Engineer: The target is the septum formation inhibitor MinC from Pseudomonadota: MESARAAGLAAAPDAPPARAEAPAAEVREVVREVVHEVEVVREVPVAGPGTVVVDKPLRSGQQVYARGADLVVMAVVSFGAEVIADGNIHVYAPLRGRAIAGARGNTEARIFSTCLEPQLVSIAGIYRTTETELPDNVRGKPAQVRLDGEKLLFEPLA

The starting minibinder is: GEGGLSREELIRAIREALERLERNPNRQVRRNARHTREQLERLDVSPELLRAMLRALRRAADSDDPVYLQRVLGRFFEALMRVAREARRRQ

In silico complex, binder last:
């Protein structure tokens, strides 16, 4: 009894046929759906920008540059650290250092952070420091930075 | 190097380097170099900061990389905005 319980389900599992007995109509339907999804995925012969992911904290003096790409940072960007991307920058952690998005001129690039407290932000060469304090609704809170003309806008994330 | 230059010699060397960047092919580099030069003309900048700026400009002299150049100019922007804030507080 006890050895049957330890290996006991070995005597009961004659039921692999359920995996093998899919009806023919169901199989054809699943194949059509899989083929459609596979073709959509294969349509991504992309030479476009990728995404660089950094999941270590960046300390003072450290820099990361996502050339031709977006940058996602999963850890603190400390005071004195610098994150740069030709595309967007996402910091899912405190951003206390410098963030430079759209570094080669993409004015549509944005900076996102769950805790926006930067030394400097830049989009497409337009800079803002925090020598003028950020508004209370964005400072240290989830926020985005975007460029409107030559002015950086700081907006809360919901 | 830069430790032997007078304040006026430092400012002149920095101005010349920035004027070269004001002719850079990249529009954002040109804009930011001009802005830096204009701020330098308005502000009483310490010799220590002037030496640091000149050192950074000399390291950048051989670069065509507009992203690197904009990082250098961004550091100048931070520093000069701090100088401007301090000057305002003293008035």
């Amino acid at each position: 009894m006890e050895s049957a319980r330890a290996a006991g389900l070995a005597a009961a599992p004659d039921a692999p046929p359920a995996r093998a007995e899919a009806p023919a109509a169901e199989v054809r339907e699943v194949v059509r759906e899989v083929v459609h999804e596979v073709e959509v995925v294969r349509e991504v012969p992309v030479a476009g920008p990728g995404t660089v992911v950094v999941d270590k904290p960046l300390r003072s003096g450290q820099q990361v540059y996502a050339r031709g790409a977006d940058l996602v940072v999963m850890a603190v960007v400390s005071f004195g650290a610098e994150v740069i991307a030709d595309g967007n920058i996402h910091v899912y952690a405190p951003l206390r250092g410098r963030a430079i998005a759209g570094a080669r001129g993409n004015t549509e690039a944005r900076i996102f952070s769950t805790c926006l407290e930067p030394q400097l932000v830049s989009i497409a060469g337009i800079y803002r420091t925090t020598e003028t304090e950020l508004p209370d609704n964005v400072r240290g809170k989830p926020a985005q930075v975007r460029l409107d003309g030559e002015k950086l806008l700081f907006e809360p994330l919901a | 190097g830069e430790g032997g230059l007078s304040r006026e010699e430092l400012i002149r060397a920095i101005r010349e380097a920035l004027e070269r960047l004001e002719r850079n092919p990249n529009r954002q580099v040109r804009r930011n170099a001009r802005h830096t030069r204009e701020q330098l003309e308005r502000l009483d900048v310490s010799p220590e900061l002037l030496r640091a700026m000149l050192r950074a400009l000399r390291r950048a002299a051989d670069s065509d990389d507009p992203v690197y150049l904009q990082r250098v100019l961004g550091r100048f922007f931070e520093a000069l905005m701090r100088v401007a804030r301090e000057a305002r507080r003293r008035q």

How does it sit?

Analyst: Every structure and binding effect here is computed, not measured. The binder's helix 4 lies across the target's strands. Its Val67 rests against target Tyr65, Ala103 and Arg104, and its Phe77 against target Tyr127 and Thr129. Binder Arg71 and Arg75 form salt bridges with target Glu82, binder Glu78 with target Arg98, and binder Arg82 and Arg85 with target Glu131. From a loop, binder Asp65 pairs with target Arg104, while helix 2 covers target Gly125 to Tyr127.

Engineer: Is binding worse or better with L43A, Y68E, G74L and R75D?

Analyst: Worse, in the prediction. In helix 4, binder Leu74 adds packing against target Ile100, Leu120 and Tyr127. Binder Asp75 pairs with target Arg98 but now faces a like charge in target Glu82. The other mutated positions have no lasting contact. The pose shifts and hydrogen bonds to target Gly125 and Tyr127 disappear, which may outweigh the new packing.

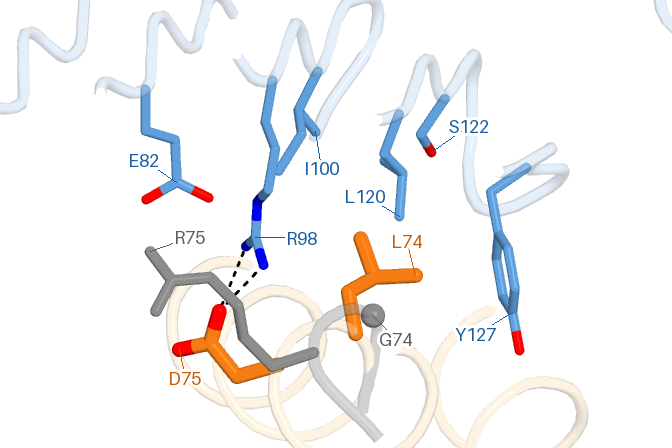
G74L and R75D near target Glu82, Arg98, Ile100 and Tyr127, with old side chains gray, new ones orange and target residues blue. Throughout, dashed lines are the polar contacts of just the one model drawn; the description keeps to bonds found in a majority of the models.

Engineer: How does the loop mutation S63E compare with the running best, still the starting design?

Analyst: It probably underperforms. Neither side chain keeps hold of the target, but the pose shifts and binder Gln70 loses its backbone hydrogen bond to target Tyr127, so the effect may be indirect.

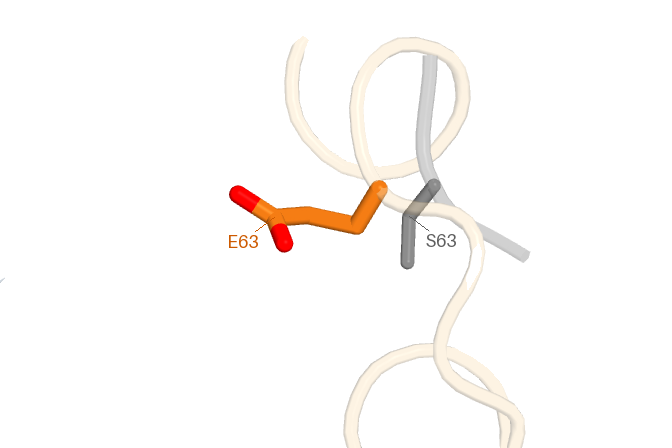
S63E, with the old binder laid onto the new pose.

Engineer: Would D65T, Q70E, R75A and R85Y be a gain or a loss for binding?

Analyst: A large predicted loss, with no reliable placement of the binder. The mutant gives up salt bridges to target Arg104, Glu82 and Glu131, along with the amide that bonds to target Ala103's backbone. Their separate costs are unknown.

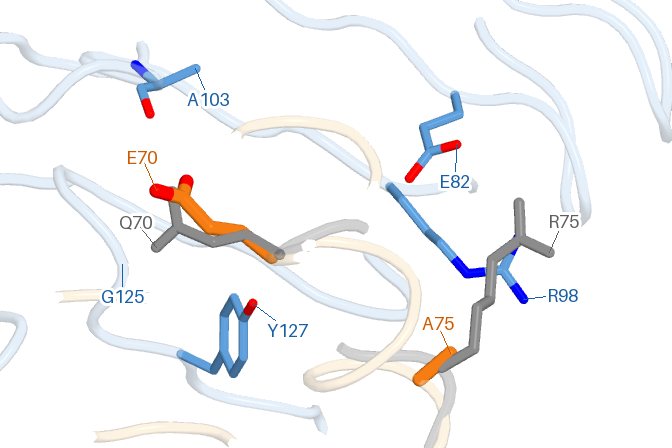
R75A and Q70E laid onto the earlier pose, near target Glu82, Arg98 and Ala103.

Engineer: Is binding worse or better with R71Q alone?

Analyst: Far worse, as modelled. Binder Arg71 pairs with target Glu82 and lies against target Ile84, whereas the mutant has no dependable pose. Glutamine is shorter and neutral, so this design seems to rely on arginine's reach or charge.

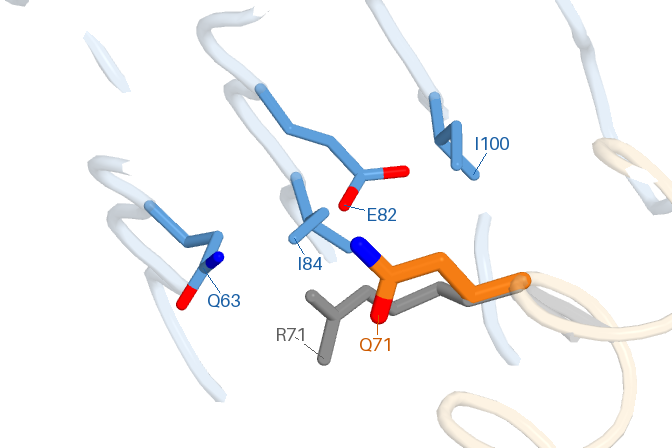
R71Q laid onto the earlier pose, near target Glu82 and Ile84.

Engineer: Evaluate V72I, G74Y, R75H and M81D, all in helix 4, against the running best.

Analyst: This mutant probably outperforms it, and all four mutations carry forward. Where glycine hardly reaches the target, binder Tyr74 covers target Ile100, Leu120 and Tyr127 and hydrogen-bonds to target Ser122. Binder His75 hydrogen-bonds to target Glu82 and Arg98, plausibly easing the old repulsion between arginines. Binder Asp81 bonds to target Thr129, though near the like charge of target Glu131, and position 72 has no lasting contact. The pose shifts, and no mutation can take sole credit.

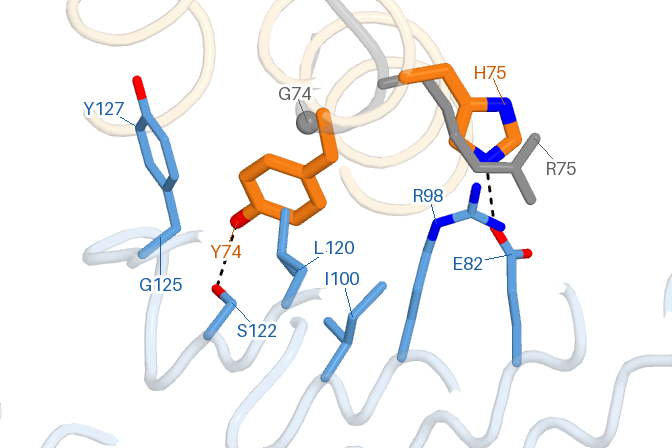
G74Y and R75H near target Glu82, Arg98, Ile100, Leu120, Ser122 and Tyr127.

Engineer: On that new running best, would R31S, H75M, F77Y and E78N be a gain or a loss?

Analyst: A large computed loss, and the pose becomes uncertain. Binder His75 and Glu78 both engage target Arg98, and their replacements may undo that polar network. Changed packing against target Ile126 and Tyr127, from binder positions 31 and 77, could also contribute.

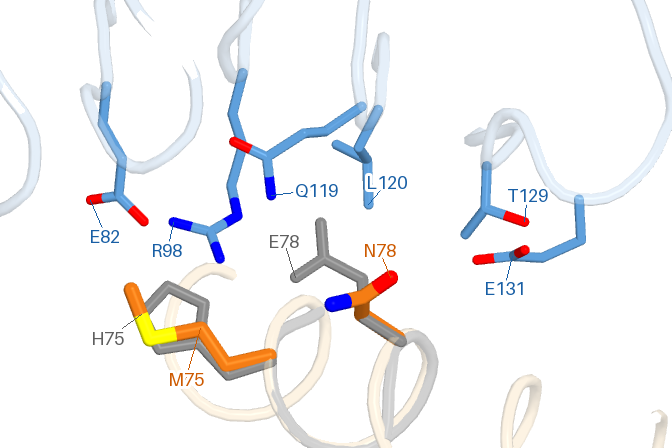
E78N and H75M laid onto the earlier pose, near target Glu82, Arg98 and Leu120.

Engineer: Is binding worse or better with S63E in this background?

Analyst: Worse again, by prediction. The position still has no stable contact, and binder Arg82 even gains a salt bridge to target Glu131. The contacts don't explain this result.

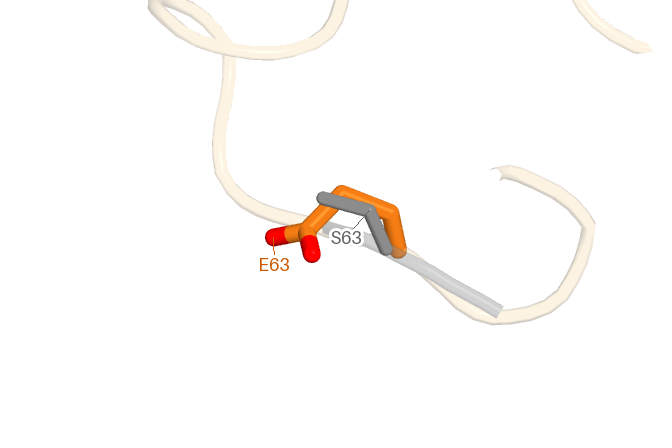
S63E in close-up, with no target residue near enough to draw.

Engineer: How do R71N, H75W, F77L and D81N compare with the running best?

Analyst: They probably match it, and are not kept. Binder Asn71, Trp75 and Asn81 only graze the target, while binder Leu77 still meets target Tyr127. New links from binder Arg31 to target Glu150 and binder Glu78 to target Gln119 may compensate for the lost polar bonds. In this combination, binder Arg71 is replaceable.

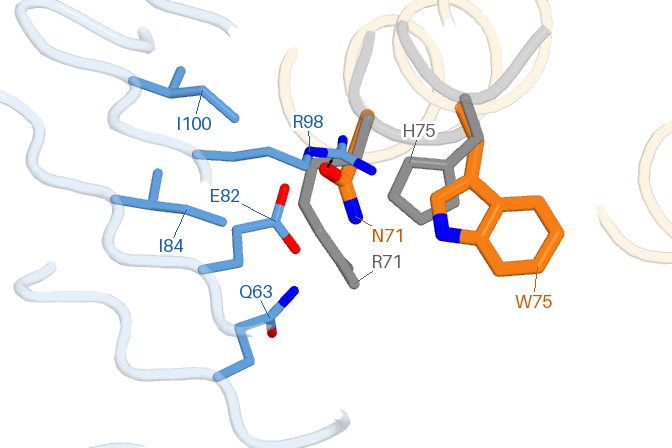
R71N and H75W near target Gln63, Glu82, Ile84 and Arg98.

Engineer: Would R31V, H35K, V67N and R85N be a gain or a loss?

Analyst: A large loss is expected, with no convincing pose. Asparagine puts a polar group where binder Val67 meets target Tyr65 and Ala103, and removes the charge that pairs binder Arg85 with target Glu131. Either could matter, as could the helix 2 mutations beside target Ile126 and Tyr127.

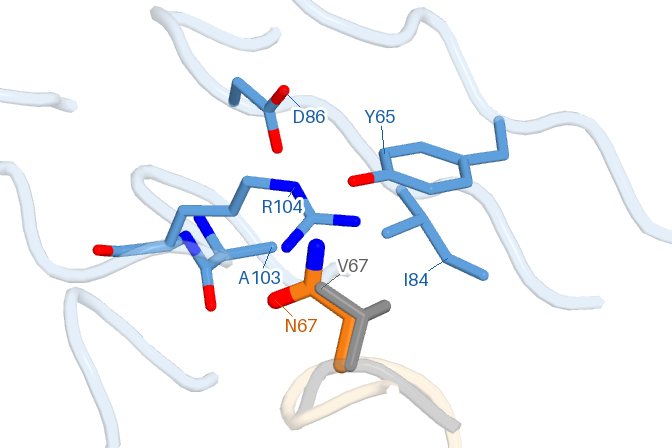
V67N laid onto the earlier pose, near target Tyr65, Ala103 and Arg104.

Engineer: Is binding worse or better with D65W, V67T, H75D and F77M?

Analyst: Far worse, in the prediction, and the placement is unreliable. Tryptophan cannot replace binder Asp65's salt bridges to target Arg67 and Arg104, and binder Asp75 may repel target Glu82. The nonpolar contacts at binder positions 67 and 77 change too, so the blame can't be assigned.

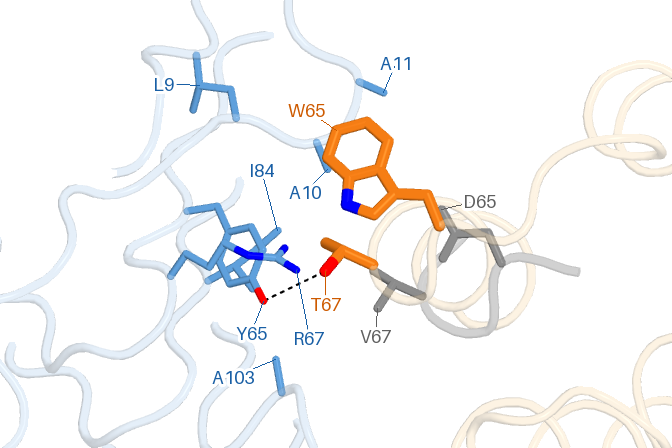
D65W and V67T near target Tyr65, Arg67, Ile84 and Ala103.

Engineer: Evaluate D65E, R71W, Y74N and E78S against the running best.

Analyst: The mutant probably underperforms by a wide margin, and no clear pose emerges. It removes the charged partners of target Glu82 and Arg98 and the ring over target Ile100, while lengthening the loop's acid. These changes may add up.

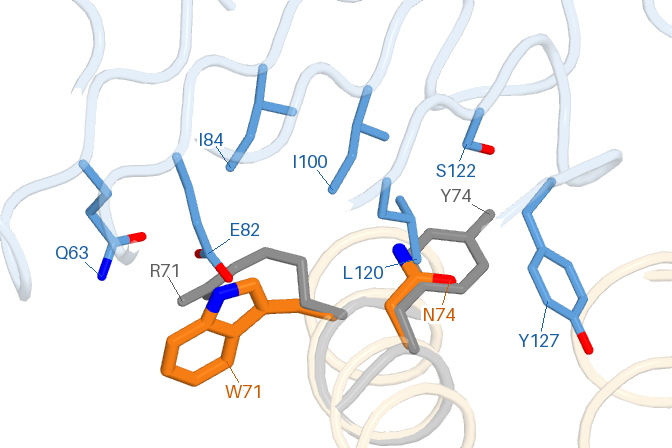
R71W and Y74N laid onto the earlier pose, near target Glu82, Ile84, Ile100 and Tyr127.

Engineer: Would R31W, V67Y, H75Q and F77W be a gain or a loss?

Analyst: A large modelled loss. Bigger aromatics replace side chains already nestled against target Ile126, Tyr65 and Tyr127, and binder His75 is swapped out beside target Glu82 and Arg98. Crowding is plausible, but there is no trustworthy pose to confirm it.

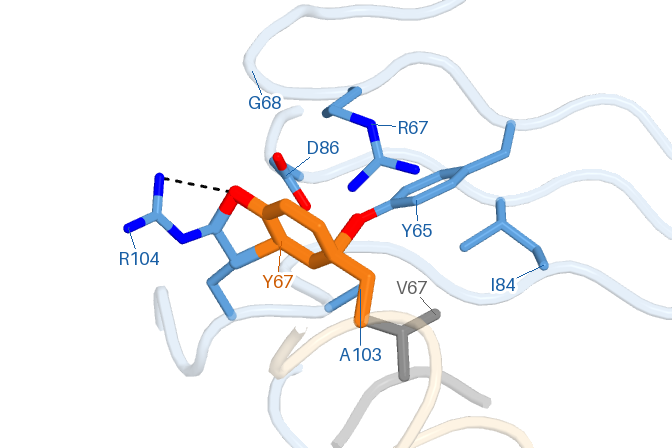
V67Y near target Tyr65, Ala103 and Arg104.

Engineer: Is binding worse or better with Y74S?

Analyst: Neither; predicted binding is about unchanged, and tyrosine stays. Serine retains only the contact with target Tyr127, but the binder shifts and its Asn32 and Gln70 gain hydrogen bonds to that residue. That may offset the missing ring and the contacts lost by binder His75 and Glu78.

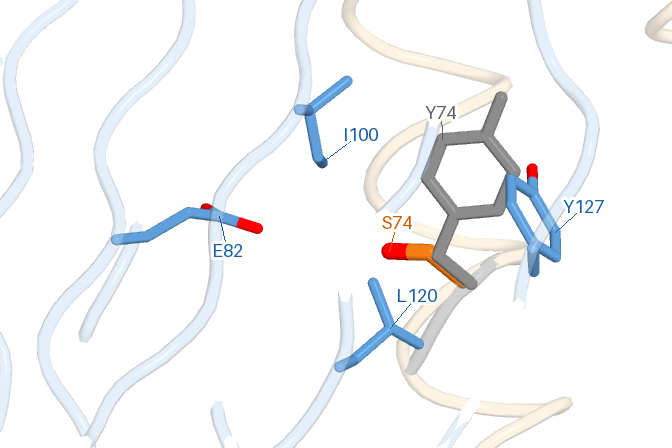
Y74S near target Ile100, Leu120 and Tyr127, with the old binder laid onto the new pose.

Engineer: How does R71K compare with the running best?

Analyst: It probably underperforms. Lysine preserves the hydrogen bond to target Gln63 and the salt bridge to target Glu82, but loses the packing against target Ile84. Binder His75 also stops resting on target Arg98. Arginine's broad, flat tip seems to offer something beyond charge.

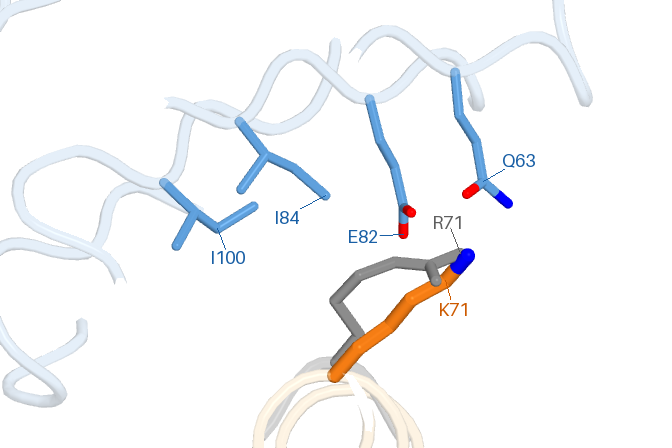
R71K near target Gln63, Glu82 and Ile84.

Engineer: Would R27A, N32D, Y74E and F77L be a gain or a loss?

Analyst: A large predicted loss, leaving the pose unresolved. Binder Asn32, Tyr74 and Phe77 all touch target Tyr127, while binder Arg27 has no lasting contact. Since Y74S is tolerated, as is F77L in another combination, I suspect the new acids, which would be costly to bury around that ring.

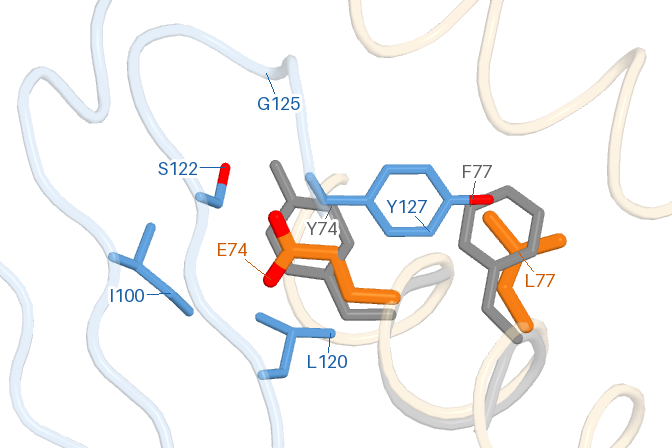
Y74E and F77L laid onto the earlier pose, near target Ile100, Leu120 and Tyr127.

Engineer: Is binding worse or better with D65E alone?

Analyst: Worse, as computed. Binder Asp65 bridges target Arg67 and Arg104, but glutamate holds only the former. The pose shifts, and binder Val67 also loses target Arg104. The extra methylene apparently misplaces the charge.

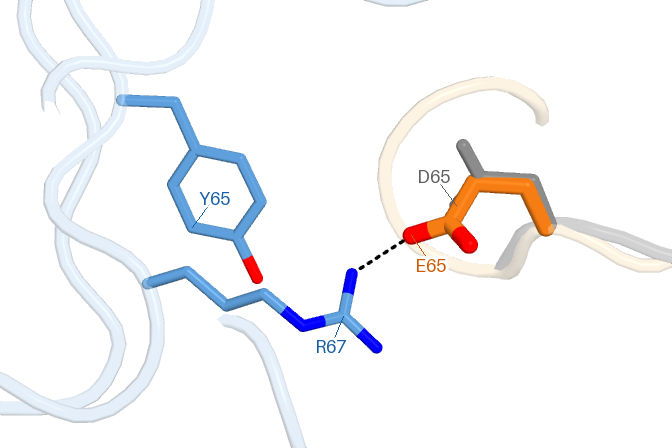
D65E near target Tyr65 and Arg67, with the old binder laid onto the new pose.

Engineer: Evaluate Q28A, V67Y, F77I and R85K against the running best.

Analyst: They probably fall far short of it, with no settled placement. Alanine offers less surface to target Ala124 and Gly125, and the partners of target Tyr127 and Glu131 change shape. V67Y again accompanies a large drop, which suggests crowding near target Tyr65 without isolating it.

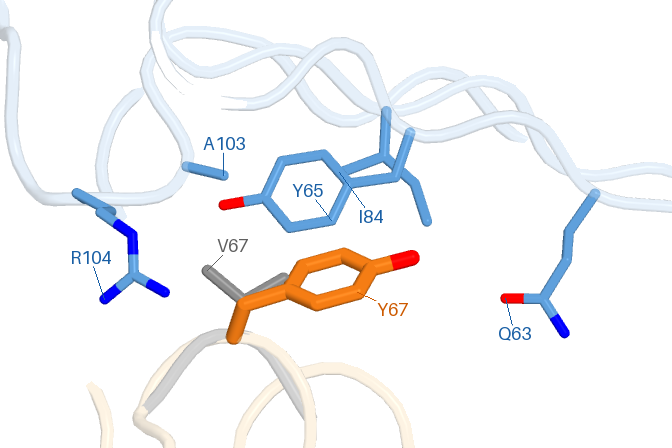
V67Y laid onto the earlier pose, near target Tyr65, Ala103 and Arg104.

Engineer: Would Q28Y be a gain or a loss?

Analyst: A predicted gain, and it is kept. In helix 2, binder Tyr28 retains glutamine's contacts with target Ala124 and Gly125 and adds target Ile126. The ring plausibly buries more nonpolar surface, although the pose shifts and binder Gln70 loses its hydrogen bond to target Ala103.

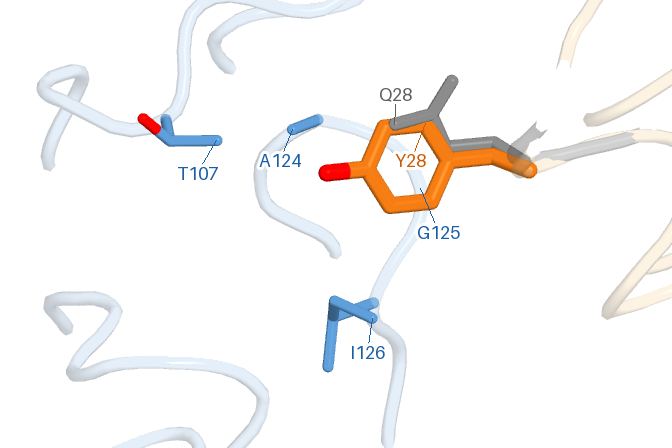
Q28Y near target Ala124, Gly125 and Ile126, with the old binder laid onto the new pose.

Engineer: Which design is best overall?

Analyst: The one carrying Q28Y, V72I, G74Y, R75H and M81D: GEGGLSREELIRAIREALERLERNPNRYVRRNARHTREQLERLDVSPELLRAMLRALRRAADSDDPVYLQRILYHFFEALDRVAREARRRQ

It is predicted to bind far better than the start, and its interface is modelled with confidence.

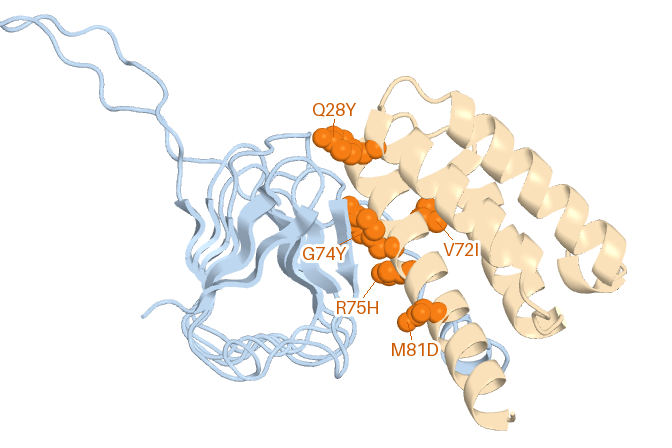
The final complex, with the target pale blue, the binder pale orange and side chains that differ from the start as orange spheres.

Engineer: What does this target want from a binder?

Analyst: The predictions favor a largely nonpolar center, with binder Tyr28 against target Ala124 to Ile126, binder Tyr74 over target Ile100, Leu120 and Tyr127, and binder Phe77 alongside. Serine also serves at position 74, so that ring is optional. Compact Val67 on the binder appears to suit the patch by target Tyr65.

Around this center, they favor well-fitted polar partners: binder Asp65 for target Arg104, binder Arg71 and His75 for target Glu82, binder Glu78 for target Arg98, and binder Arg85 for target Glu131. Single mutations support Asp65 and Arg71, although one combination does without both Arg71 and His75.

They disfavor D65E and R71K despite the conserved charge, and S63E for unclear reasons. More tentatively, since the evidence comes from combined mutations, they argue against acids at binder positions 32, 74 and 75, polar or bulky residues at 67, and giving up the charge at 78.